Side-chain preferences of a minibinder against an iron-molybdenum cofactor biosynthesis domain

A leucine in a loop of the target, just beyond the end of a helix, is the most distinctive residue of this site, and two helices of the starting 77-residue minibinder close around it. The target is a dinitrogenase iron-molybdenum cofactor biosynthesis domain-containing protein from the FCB group. All structures here are modelled, so every effect on binding is a prediction and not a measurement.

Target sequence: MENKMEKVLYAVPAIGGKLSPHFGHSENFVIVETENNVITKQYSLDPPEHVPGAYPSFLAGKGVNFVIAGGMGQRAVDIFTQNGITVIIGADSIEPNILVKAHLDNLLETGNNSCDSEHHGHEGDHEHHHHN

Starting binder: SPAERARRRGRRLLRAMRDFVERVAAAGELGYARRLGEILEEAEEAHKTDMARFRRLSREFVRVYVEFFRDQLRAAQ

The leucine is target L107. It meets L13 and A16 of binder helix 1, and F61 and Y65 of helix 3. Binder Y65 also hydrogen-bonds to target D105 and the backbone of K101 and A102, while binder R23 forms a salt bridge with D105. Further along helix 3, V66, F69 and R70 face a stretch of the target containing I94, E95 and I98. Each design modifies the incumbent, the best binder so far, and is compared with it.

The first design, V66L, enlarges a binder valine that rests against target I94 and I98. Predicted affinity decreases sharply. Leucine reaches both isoleucines, but binder F69 loses I98, which suggests that the extra bulk disturbs neighbouring packing.

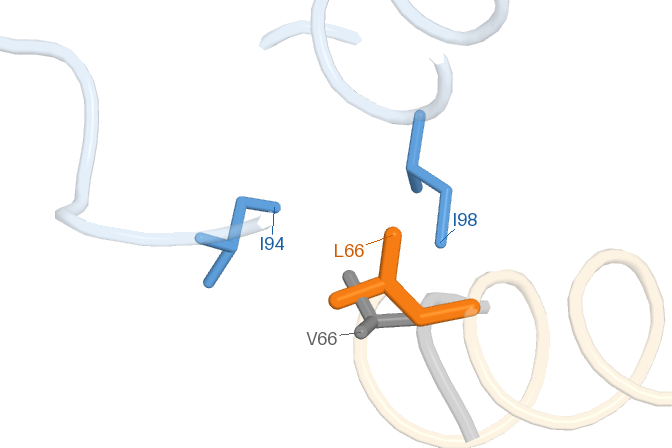
V66L beside target I94 and I98, with the old side chain gray, the new one orange and target residues blue. These views use one predicted model apiece and draw its polar contacts as dashes; only those that persist from model to model count as bonds in the text.

A16M lengthens a helix 1 residue that lies against target N106 and L107. The substitution is predicted to be highly damaging. The binder can no longer be placed reliably, so crowding against the loop is only a guess at the cause.

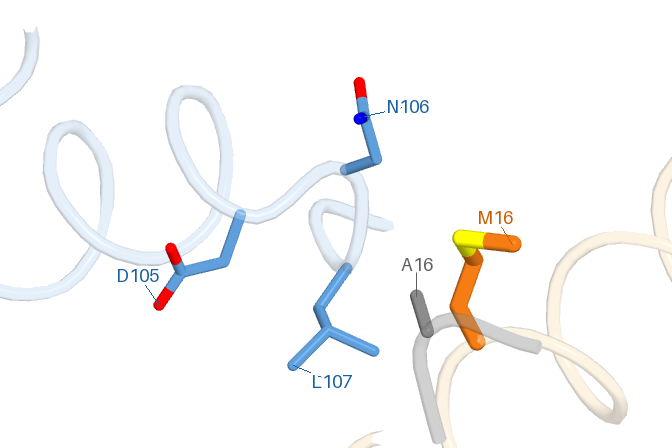
A16M with target D105, N106 and L107.

Binder R70 forms a salt bridge with target E95, close to the positive charge of target K18. R70W comes out far behind in the prediction. Its binding geometry is uncertain, but tryptophan cannot supply the charge that pairs with E95.

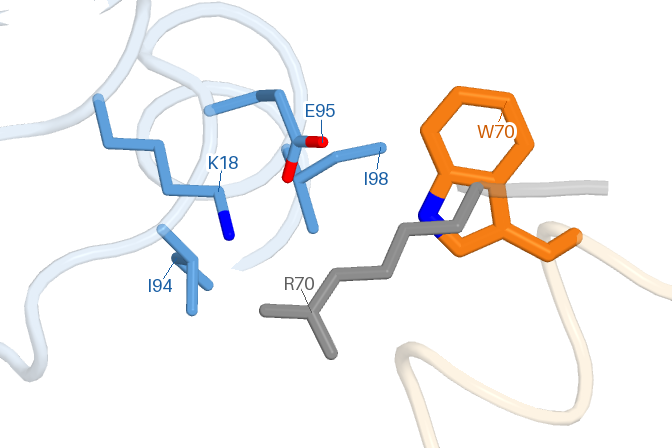
R70W with target K18, I94, E95 and I98.

F20N replaces a helix 1 ring that only grazes target D105. Predicted affinity decreases. Asparagine hydrogen-bonds to the D105 backbone and binder R70 gains I98, but A16 loses L107 and Y65 loses its backbone hydrogen bonds to K101 and A102. The ring may help to position these binder residues.

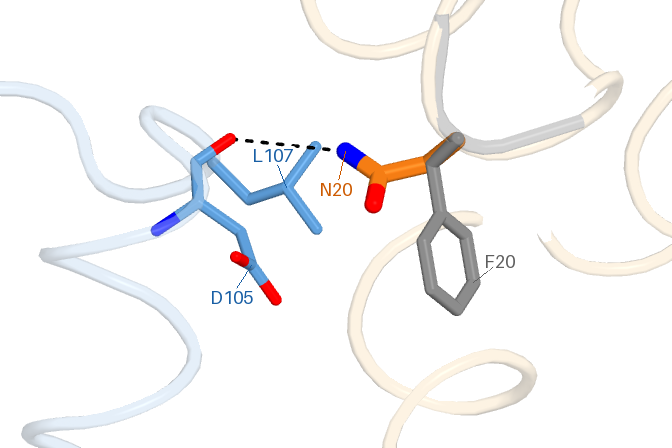
F20N, overlaid, with target D105 and L107.

R70K keeps a positive charge on the residue paired with target E95. This design comes out behind in the prediction. Lysine retains the salt bridge, stays near K18 and adds contact with I98, so the contacts do not explain the result. Arginine's broader guanidinium group may suit the glutamate better.

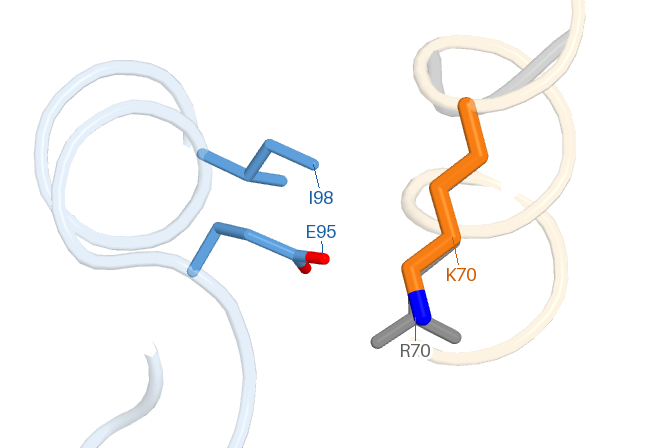
R70K, overlaid, with target E95 and I98.

D19N removes a charge from a helix 1 position with no persistent target contact. It is predicted to be tolerated, with little change either way. Asparagine also stays clear of the target, and the starting binder remains the incumbent.

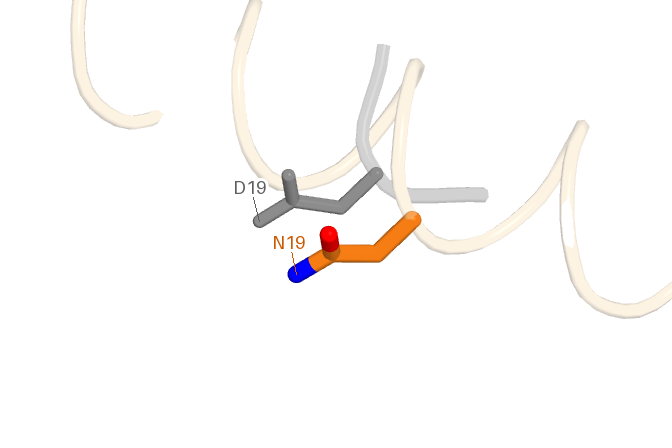
D19N, with no target residue near enough to be drawn.

F20L puts an aliphatic side chain in place of the ring that brushes target D105. A large decrease in affinity is predicted. Leucine only skims D105 and L107, and the changes seen with asparagine recur, including the loss of Y65's backbone hydrogen bonds. Hydrophobicity alone apparently cannot replace the ring's support.

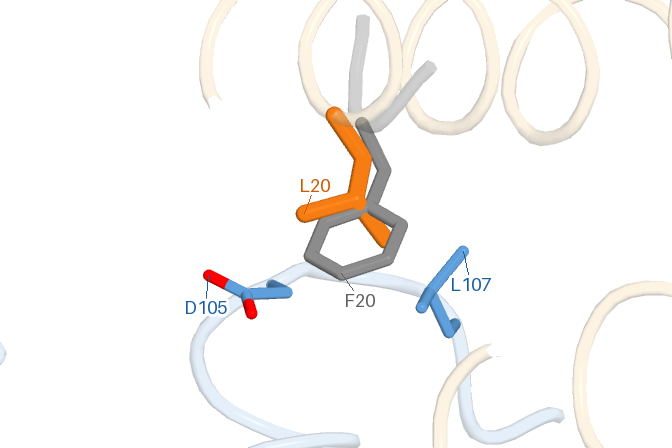
F20L with target D105 and L107.

A16P introduces proline where alanine meets target N106 and L107. The prediction puts it behind the incumbent. Both contacts survive, so the cost may lie in the backbone, since proline lacks the amide hydrogen that a regular helix needs.

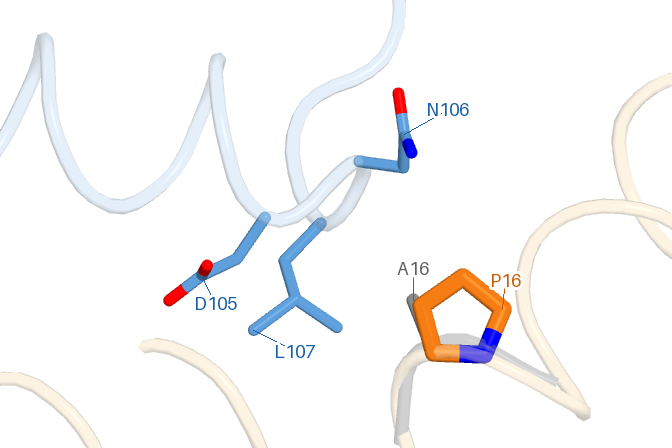
A16P, overlaid, with target D105, N106 and L107.

With A16R, the same alanine against N106 and L107 becomes long and charged. Predicted affinity decreases greatly. Arginine keeps only N106, the binder shifts, and its F69 leaves target I98. As with methionine, there seems to be too little room.

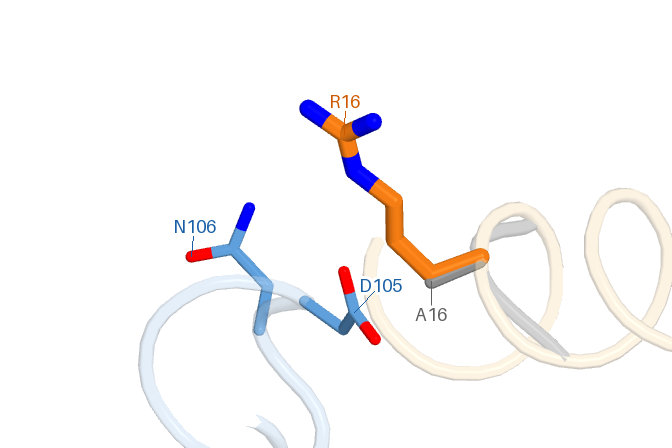
A16R, overlaid, with target D105 and N106.

V66N makes the contact with target I94 and I98 polar. It is predicted to be damaging. Asparagine holds I98 but loses I94. Elsewhere, binder L13 loses L107, while R59 gains E109 and R70 gains I98. Together with V66L, this suggests that the isoleucines favor a partner both nonpolar and compact.

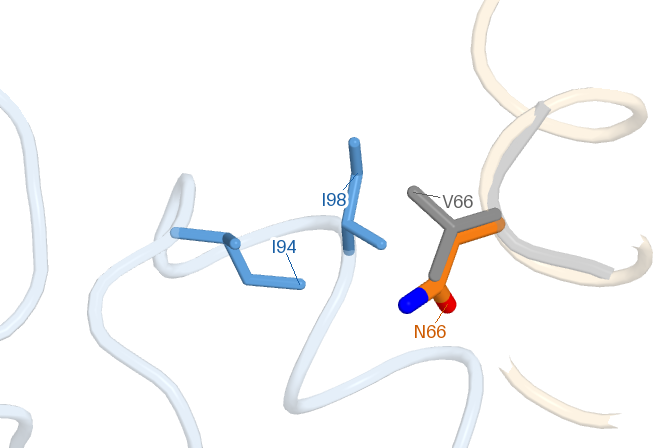
V66N, overlaid, with target I94 and I98.

F61Y adds a hydroxyl to the helix 3 ring that leans on target L107. Predicted affinity is essentially unchanged, and the substitution is not retained. Tyrosine keeps the contact, presumably through the ring that both residues share.

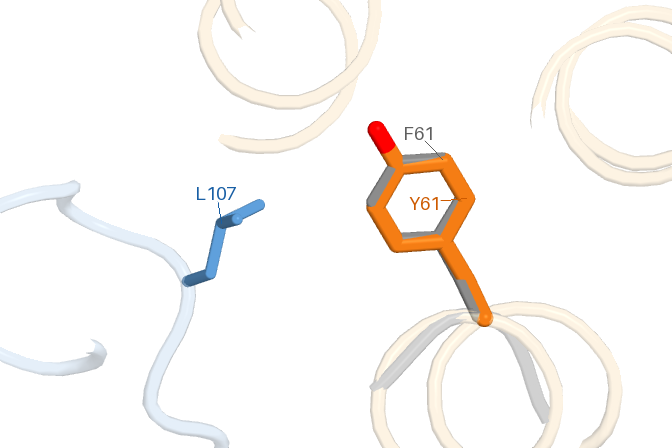
F61Y, overlaid, with target L107.

The neighbouring binder residue, V62, hardly reaches target L107. V62Y increases predicted affinity, and this design becomes the incumbent. Tyrosine lies against L107, L108 and E109, probably covering loop surface that valine is too short to bury.

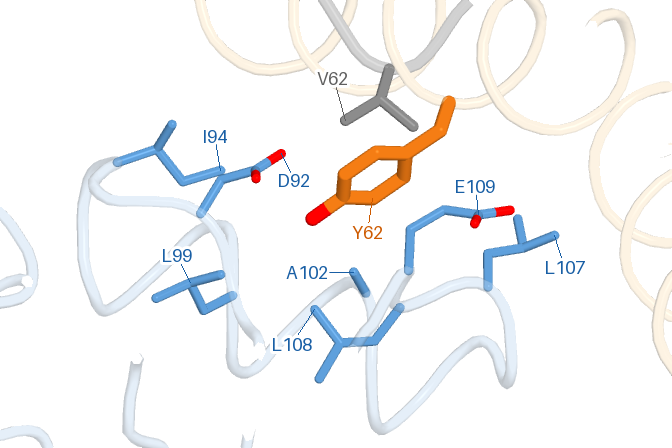
V62Y with target L107, L108, E109 and nearby residues, including A102.

Y62R exchanges that ring, spread across target L107, L108 and E109, for a charged chain. The design comes out behind the tyrosine version in the prediction. The binder shifts, and arginine forms a salt bridge with E109 and a hydrogen bond to the L107 backbone. These polar contacts apparently do not repay the lost packing against both leucines.

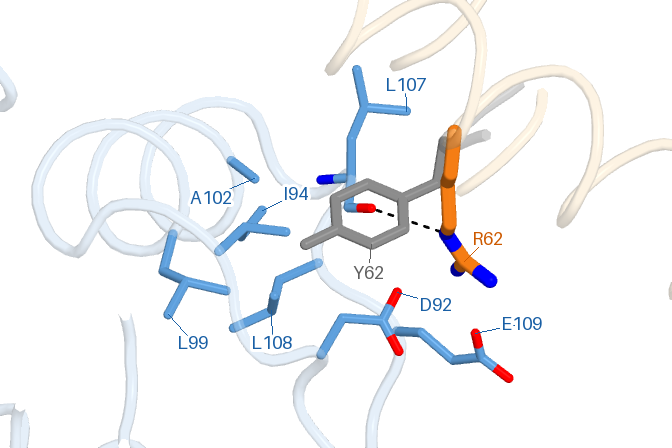
Y62R with target L107, L108, E109 and nearby residues, including A102.

A16L, made with Y62 in place, puts a branched side chain where alanine touches target N106 and L107. Predicted affinity decreases. Leucine contacts only N106, and binder L13 and F61 both lose L107, as though the added bulk holds the binder off the loop.

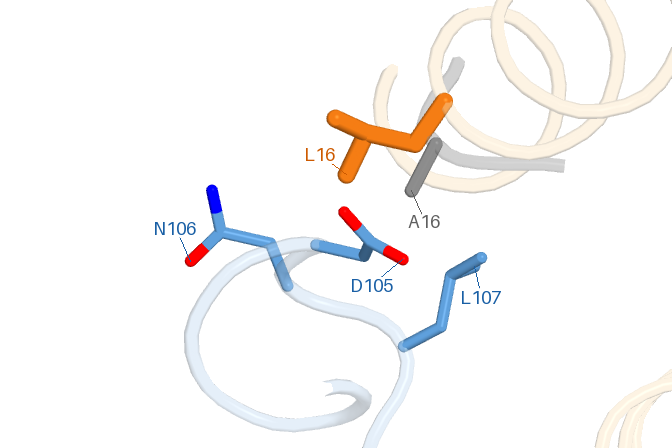
A16L with target D105, N106 and L107.

L73D places an acid near the end of helix 3, where the incumbent's leucine contacts target I98. The substitution is predicted to be advantageous and joins V62Y in the new incumbent. Aspartate hydrogen-bonds to target N97, and binder R70 now lies against E95 as well as pairing with its charge. A short polar group plausibly suits this edge of the site, while V66 and F69 still cover I98.

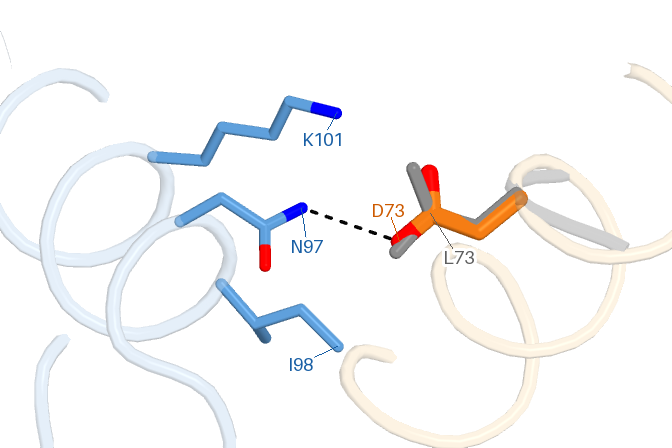
L73D, overlaid, with target N97, I98 and K101.

L13K gives a positive charge to a helix 1 residue that touches target L107. It comes out level in the prediction and is not carried forward. Lysine trades L107 for a salt bridge with E109, which binder R59 now also contacts. The gains and the loss may roughly cancel.

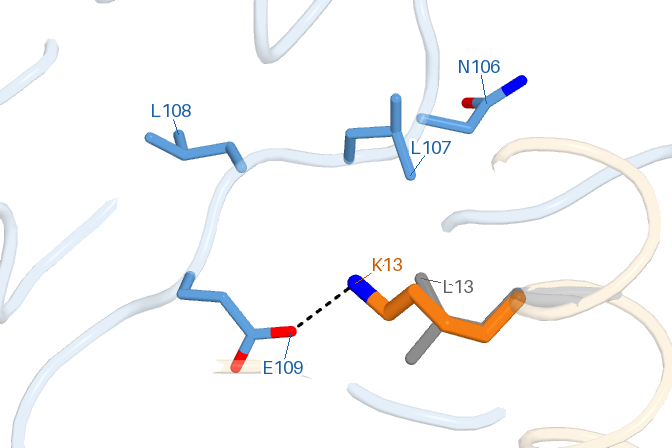
L13K, overlaid, with target N106, L107, L108 and E109.

The best design overall is V62Y/L73D, which comes out far ahead of the starting binder in the prediction and has a confidently modelled interface. In that model, binder Y62 also reaches target A102, and F20 contacts L107.

Final binder: SPAERARRRGRRLLRAMRDFVERVAAAGELGYARRLGEILEEAEEAHKTDMARFRRLSREFYRVYVEFFRDQDRAAQ

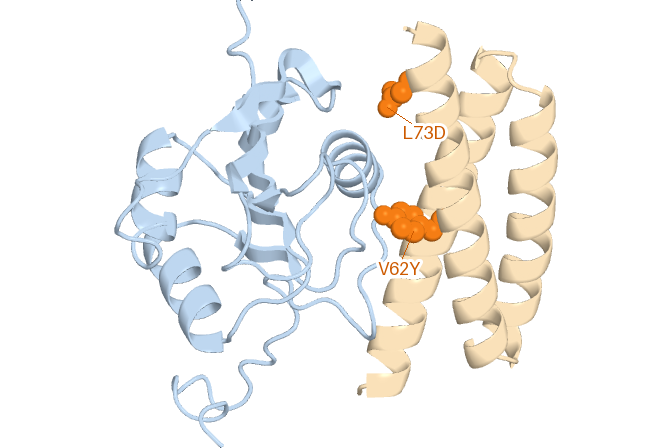
The final complex, with the target pale blue, the binder pale orange and the V62Y/L73D side chains as orange spheres.

The predictions favor a binder that encloses target L107 in a largely aromatic pocket: phenylalanine at binder position 20, phenylalanine or tyrosine at 61, and tyrosine at 62 extending over L108 and E109. Alanine at 16 seems to allow the close approach. Y65, with its hydrogen bonds, and R23, paired with target D105, also carry the modelled interface, although neither is varied here. Along the rest of helix 3, the preference is for a compact valine at 66, beside F69 on the target's isoleucines, arginine at 70 for E95, and aspartate at 73 for N97.

Positions 13 and 19 are predicted to accept lysine and asparagine, respectively. The changes to avoid are bulk or proline at 16, a larger or polar residue at 66, loss of the rings at 20 and 62, and replacement of R70, even by lysine. New polar contacts are favored at the edge of the site near N97, but bring no predicted gain where they cost packing around L107.